# Side-chain swaps in a minibinder against MOCS2B

The target was MOCS2B from Schistosomatidae.

Target sequence: MNAQYHTKISTEPIDCSSVFNLVRNASAGAISTFFGVTRKDDDDTNNKHGGVKALNYECYVKMAYAELEKIIQNSYKIWPSLIHVVVFHRHGLVPVGEISVAIAISSPHRKDSLEAVKFLIDSIKSHVPIWKKEIYEDGTSKWKRNRECFWQSEENKLGFINDYEIKSAK

Starting binder: FSYEPMTKEEILADLREVKATDKNANVRREIKAAIRIVERAEGELSEDAFQEVMDLLLSALKKASEKNAVYIILVAFYLAPY

Structure prediction before any mutation:
Amino acid sequence: MNAQYHTKISTEPIDCSSVFNLVRNASAGAISTFFGVTRKDDDDTNNKHGGVKALNYECYVKMAYAELEKIIQNSYKIWPSLIHVVVFHRHGLVPVGEISVAIAISSPHRKDSLEAVKFLIDSIKSHVPIWKKEIYEDGTSKWKRNRECFWQSEENKLGFINDYEIKSAK
Amino acid sequence: FSYEPMTKEEILADLREVKATDKNANVRREIKAAIRIVERAEGELSEDAFQEVMDLLLSALKKASEKNAVYIILVAFYLAPY
Repeated sequence: MNAQYHTKISTEPIDCSSVFNLVRNASAGAISTFFGVTRKDDDDTNNKHGGVKALNYECYVKMAYAELEKIIQNSYKIWPSLIHVVVFHRHGLVPVGEISVAIAISSPHRKDSLEAVKFLIDSIKSHVPIWKKEIYEDGTSKWKRNRECFWQSEENKLGFINDYEIKSAK
Repeated sequence: FSYEPMTKEEILADLREVKATDKNANVRREIKAAIRIVERAEGELSEDAFQEVMDLLLSALKKASEKNAVYIILVAFYLAPY
């Protein structure tokens, strides 16, 4: 049985049964998963717009597929025993309670697939050209800004306080 | 492709390349508007300016050439990472 991977970027709701079935294998003793789900944001005590109703995902699809392929190939290099890898990402409107991203990885034993799932979601967030906009109950919307974004001169570039870690695939 | 910190001057250089070279008039118009907002900022973009710049960049991205899309993506990803 050859290792296979499957990627899909679509506006259609993610079919979790399909995700699970694509990674099943007689040699897999573990299937590890991650599901990103739109939640109602309740950390905004001054939210005059109401709660989050949905996220709207913008995606540059061609480059997103290319980056996903690179990330998945790197995961097989780090964990050669991985069997199947599935990454489905929805774009467009994803209402509260619905899934925006599904990752499933099968492996003979749990350690490799658990570690690989974390690697994949972290790498997707740092490399794949996807942006999310919060849509509120009152119909207004906002992009979430980089809280580290501030203008730098060339002389101040080294003094940038980096709360972001860009993790390369290893 | 990966997230990288950018200075104001680097942001403007990338956007000016798009404005100068993209064949789509709507892309050039939207990027010109984004350049004006960034140029006028005295430090951090205000919340309203940030929101307007992001709307302009991602609208332009849908129509830009593949070459120019890279410049727009780098700026948008720096301003509003995933």

All structures and binding outcomes described here were predicted by computation, and none was measured.

## 1. Positions 1 and 2

The first variant swapped binder phenylalanine 1 to leucine and serine 2 to asparagine. Phe1 had rested against target Met63, Glu67 and His127, while Ser2 grazed Ser126 and His127. The prediction hardly moved, so the starting design remained the incumbent. Leucine preserved similar nonpolar packing, and asparagine hydrogen-bonded to target His127 without evident benefit.

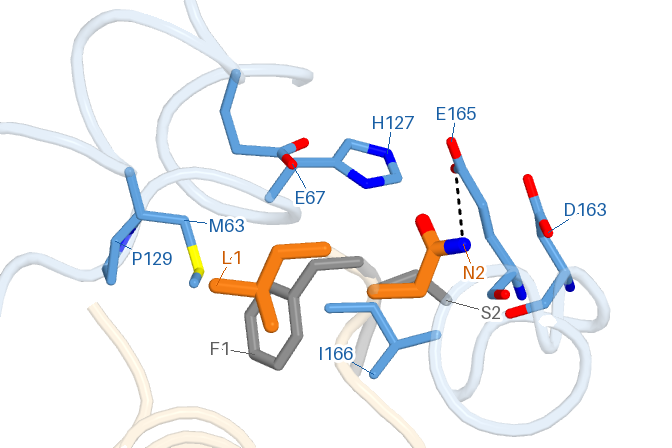
Phenylalanine 1 to leucine and serine 2 to asparagine (old side chains gray, new orange), near target Met63, Glu67, His127 and Pro129 (blue). Here and below, any dashes link polar atoms that lie close in one sampled model; the text follows the consensus of the predictions, so the two can differ.

## 2. Positions 5 and 51

Binder proline 5, which touched target Phe160, went to glutamate, and glutamine 51 to asparagine. Gln51 had lain against target Lys142 and Trp143, hydrogen-bonding to the latter's backbone. The calculation showed a near tie, and the incumbent stayed. Glutamate found no lasting partner, but asparagine reproduced glutamine's contacts, suggesting that a shorter amide sufficed.

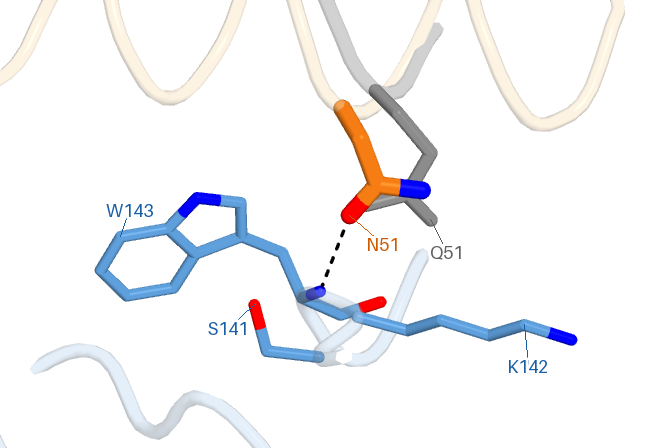
Glutamine 51 to asparagine, beside target Ser141, Lys142 and Trp143.

## 3. Positions 54 and 80

The binder swaps were methionine 54 to valine and alanine 80 to leucine. Met54 had contacted target Trp143, and Ala80 had brushed Trp131, Lys144 and Asn146. This variant came out behind in the prediction. Valine still reached Trp143 and leucine met both tryptophans, but binder Ala76 lost its backbone hydrogen bond to Trp131. Leucine may have crowded the site, though neither swap was tested alone.

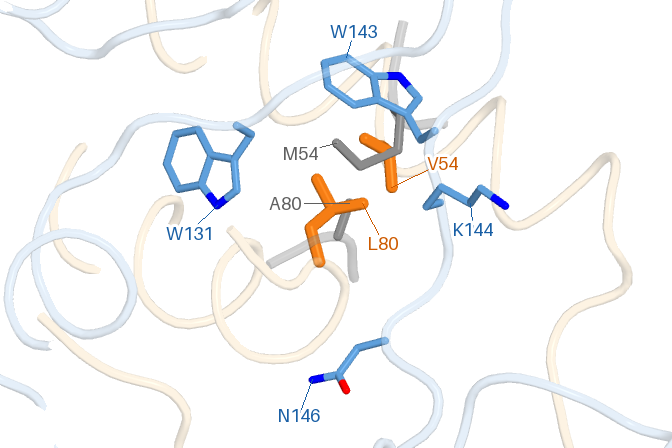
Methionine 54 to valine and alanine 80 to leucine, with target Trp131 and Trp143.

## 4. Positions 79 and 80

Binder leucine 79, whose backbone hydrogen-bonded to that of target Asn146, changed to valine, and the lightly engaged alanine 80 to methionine. The modelled interaction got weaker. Methionine reached target Trp131, but the binder shifted and position 79 lost its bond. Valine's poor fit to helices or methionine's bulk could have been responsible.

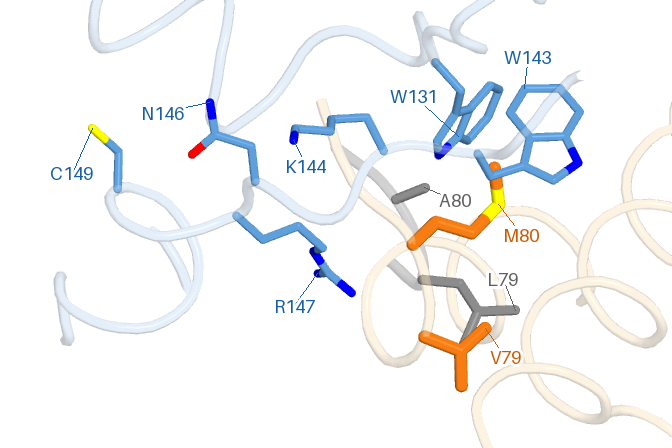
Leucine 79 to valine and alanine 80 to methionine, near target Trp131 and Asn146.

## 5. Positions 10 and 51

This variant paired binder glutamate 10 to aspartate with glutamine 51 to asparagine, beside target Trp143. Glu10 had formed a salt bridge with target Lys157 while sitting near the like-charged Glu154. The predicted result was about level, leaving the incumbent in place. Aspartate disengaged, perhaps shedding attraction and repulsion together, and asparagine again kept the bond to Trp143's backbone.

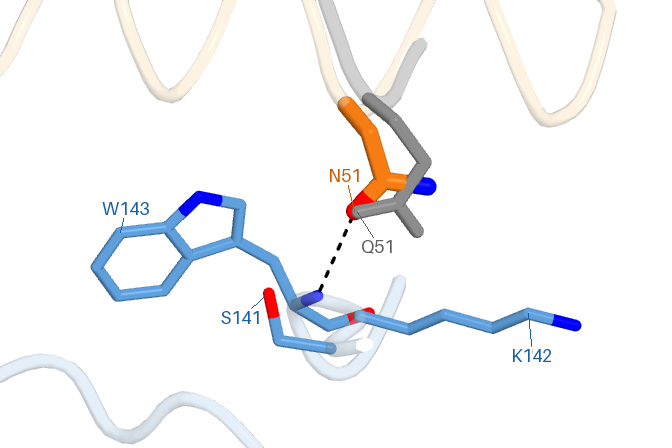
Glutamine 51 to asparagine, alongside target Lys142 and Trp143.

## 6. Positions 50 and 51

Binder phenylalanine 50 went to glutamate and glutamine 51 to isoleucine. Together the old residues had covered target Lys142 through Arg145. The calculation disfavored the pair. Glutamate formed a salt bridge with Arg145, but the aromatic packing vanished, isoleucine's side chain could not hydrogen-bond, and the binder moved. Added charge pairing apparently could not repay those losses.

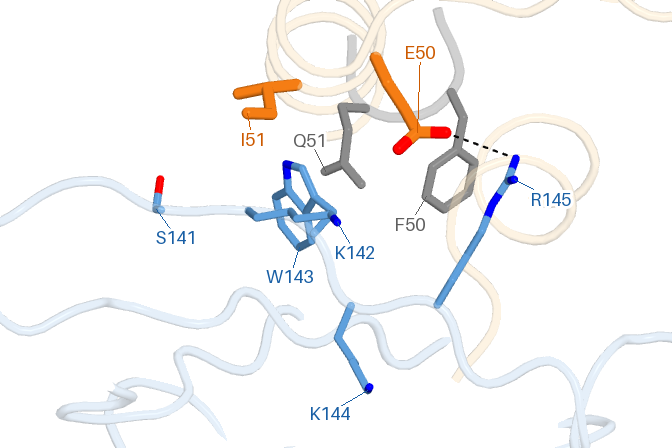
Phenylalanine 50 to glutamate and glutamine 51 to isoleucine, with target Ser141 through Arg145.

## 7. Positions 47 and 80

Binder glutamate 47, salt-bridged to target Arg145, changed to aspartate, and alanine 80, which skimmed target Lys144, to serine. The variant came out ahead in the prediction and became the incumbent. Aspartate kept the bridge, while serine hydrogen-bonded to Lys144's backbone. A hydroxyl that added a bond with little bulk was a plausible cause, although aspartate may have contributed.

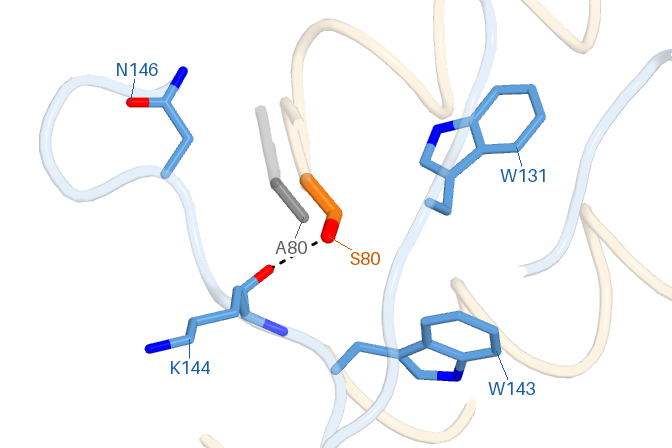
Alanine 80 to serine, among target Trp131, Trp143, Lys144 and Asn146.

## 8. Positions 76 and 79

Next came binder alanine 76 to glutamate and leucine 79 to valine. Ala76 had nestled against target Trp131 and bonded to it through the backbone, as Leu79 did to Asn146. The modelled interaction got much weaker. The binder shifted, both bonds disappeared, and valine merely brushed target Lys125. A carboxylate probably suited the tight aromatic site poorly, but valine had also featured in an earlier setback.

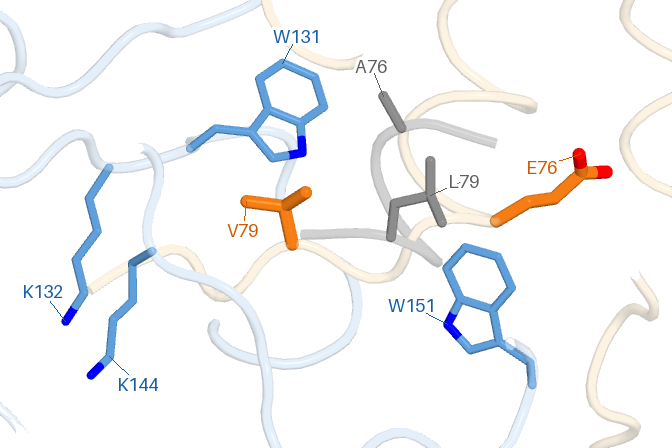
Alanine 76 to glutamate and leucine 79 to valine, with the old binder overlaid on the new pose near target Trp131, Lys132, Lys144 and Trp151.

## 9. Positions 43 and 78

Binder glycine 43, backbone-bonded to target Trp151, went to valine, and tyrosine 78 to phenylalanine. Tyr78 had touched target Cys149 and hydrogen-bonded with Asn146 and Phe150. Little changed in the prediction, and neither swap was kept. Valine retained the backbone bond, whereas phenylalanine kept only the Cys149 contact, so tyrosine's bonds seemed dispensable.

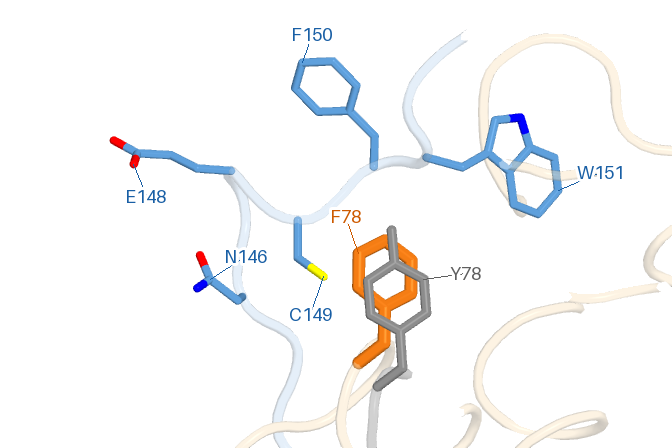
Tyrosine 78 to phenylalanine, beside target Asn146, Cys149 and Phe150.

## 10. Positions 22 and 77

This variant swapped binder aspartate 22 to glutamate and phenylalanine 77 to methionine. Asp22 had no stable target partner, while Phe77 lay against target Ser126, His127, Val128 and Trp131. The calculation favored the variant, making it the incumbent. Glutamate stayed off the interface, and methionine settled against His127, Pro129 and Trp131. Its flexible chain may have followed this surface better than a rigid ring.

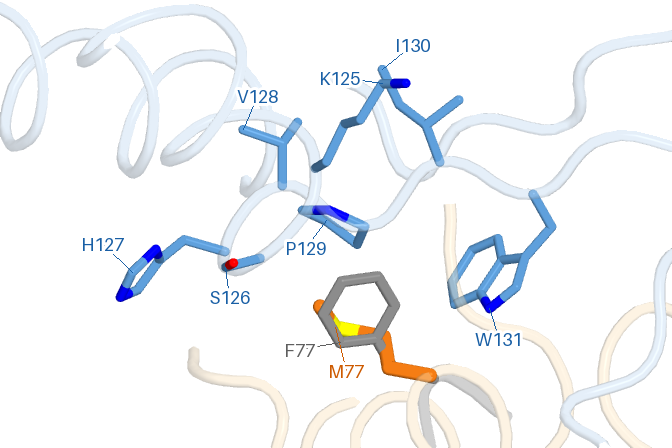
Phenylalanine 77 to methionine, with target His127, Pro129 and Trp131.

## 11. Positions 51 and 77

Binder glutamine 51, bonded to target Trp143's backbone, changed to serine, and methionine 77, against target His127, Pro129 and Trp131, went back to phenylalanine. The variant fell far behind in the prediction. Phenylalanine resumed its former contacts, while serine, presumably too short, lost the bond and scarcely reached Trp143. Both swaps may have hurt.

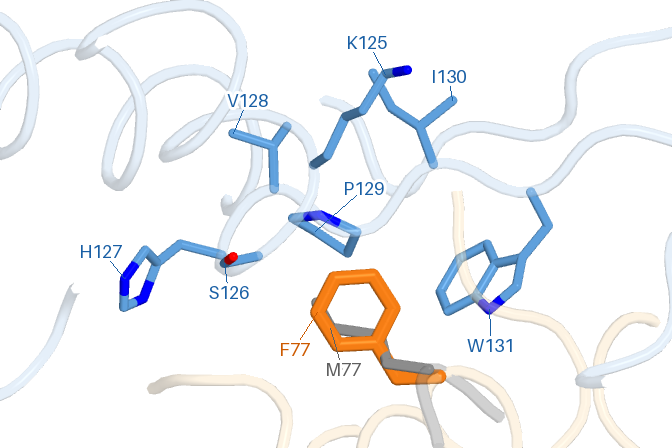
Methionine 77 to phenylalanine, near target Ser126, His127, Val128 and Trp131.

## 12. Positions 3 and 58

The binder swaps were tyrosine 3 to asparagine and leucine 58 to isoleucine. Tyr3 had hydrogen-bonded with target Ser126 and Asn146, and Leu58 had touched Trp131 and Trp143. The modelled interaction got stronger, and both swaps were carried forward. Asparagine gave up those bonds, while isoleucine kept both tryptophans and added target Glu58. Its branching may have improved the fit, but the contacts did not settle which swap helped.

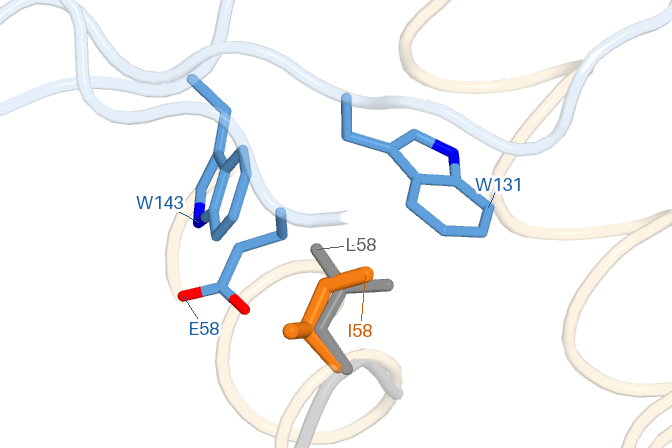
Leucine 58 to isoleucine, among target Glu58, Trp131 and Trp143.

## 13. Positions 69 and 70

Binder alanine 69, against target Tyr60, went to phenylalanine, and valine 70, against target Met63, to isoleucine. The calculation strongly disfavored this variant. Both contacts survived and the new ring also reached Met63, but binder Glu66 lost touch with Met63 and binder Phe1 rearranged. The added bulk may have displaced its neighbors.

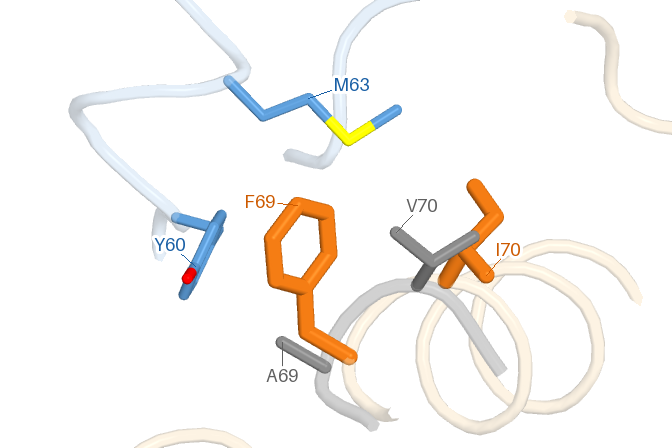
Alanine 69 to phenylalanine and valine 70 to isoleucine, beside target Tyr60 and Met63.

## 14. Positions 73 and 80

Binder isoleucine 73, touching target Tyr60, Pro129 and Trp131, changed to phenylalanine, and serine 80, bonded to target Lys144, to lysine. The predicted interaction became far weaker. The binder shifted, the ring added target Met63, and lysine traded Lys144 for the backbone of target Ile124, Lys125, Val128 and Ile130. These larger residues probably could not fit the previous arrangement.

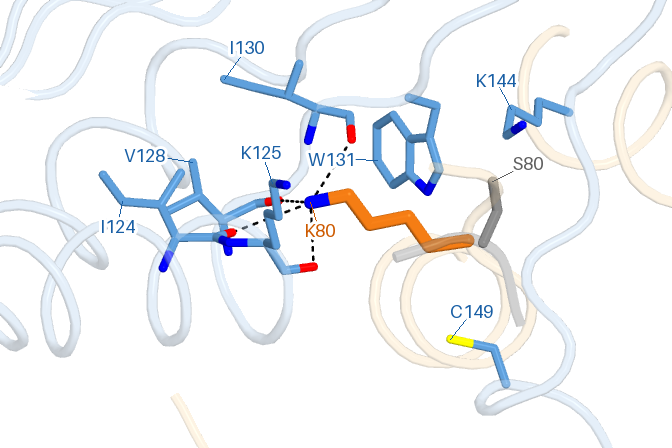
Serine 80 to lysine, with target Ile124, Lys125, Val128, Ile130 and Lys144.

## 15. Positions 51 and 66

Binder glutamine 51, beside target Lys142 and Trp143, went to asparagine, and glutamate 66 to aspartate. Glu66 had leaned on target Lys62 and Met63, forming a salt bridge with the lysine. The prediction was essentially unchanged, and the incumbent stood. Asparagine preserved glutamine's contacts, while aspartate kept the bridge and exchanged packing for a hydrogen bond to target Tyr60, apparently an even trade.

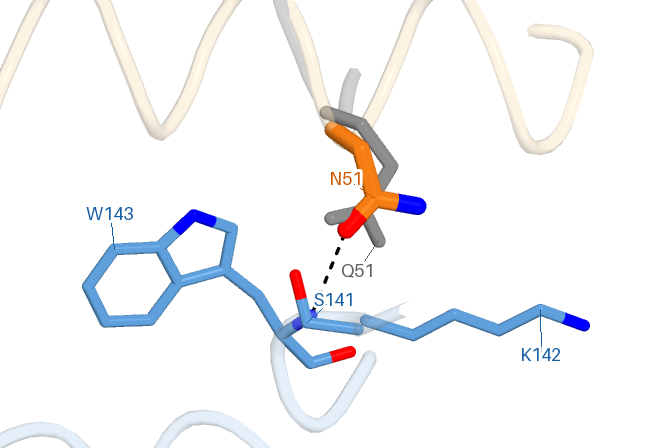
Glutamine 51 to asparagine, next to target Ser141, Lys142 and Trp143.

## What the predictions favored

Variant 12 was the best overall, far ahead of the start in the prediction. It carried Asn3, Glu22, Asp47, Ile58, Met77 and Ser80.

Final binder: FSNEPMTKEEILADLREVKATEKNANVRREIKAAIRIVERAEGELSDDAFQEVMDLLISALKKASEKNAVYIILVAMYLSPY

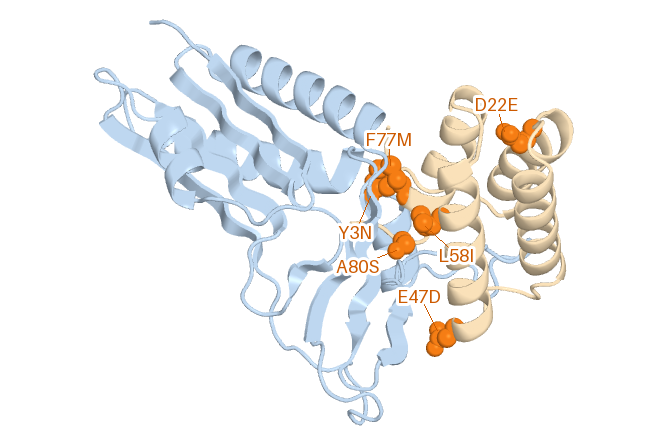
The whole final complex, with the target pale blue, the binder pale orange and side chains differing from the start as orange spheres.

The predictions favored nonpolar cover for the target's aromatic residues. Binder Phe50, Met54 and Ile58 covered target Trp143, and binder Ile58, Leu61, Ile73, Ala76 and the flexible Met77 surrounded target Trp131. Binder Leu61, Ala69 and Ile73 met target Tyr60, while binder Ile11 and Val38 met target Trp151. At the binder's ends, Phe1 lay against target Met63 and Pro129, and Tyr82 against target Tyr57 and His89.

Around this core, the favored designs had an amide at binder position 51 and a small hydroxyl at 80, both bonding to the target's backbone. Acids at binder positions 47, 55 and 66 paired with target Arg145, Lys133 and Lys62, respectively.

Disfavored variants put bulk at binder positions 69, 70, 73 or 80, glutamate at 50 or 76, valine at 54 or 79, or a residue without an amide at 51. Because swaps came in pairs, each of these cautions remained an inference.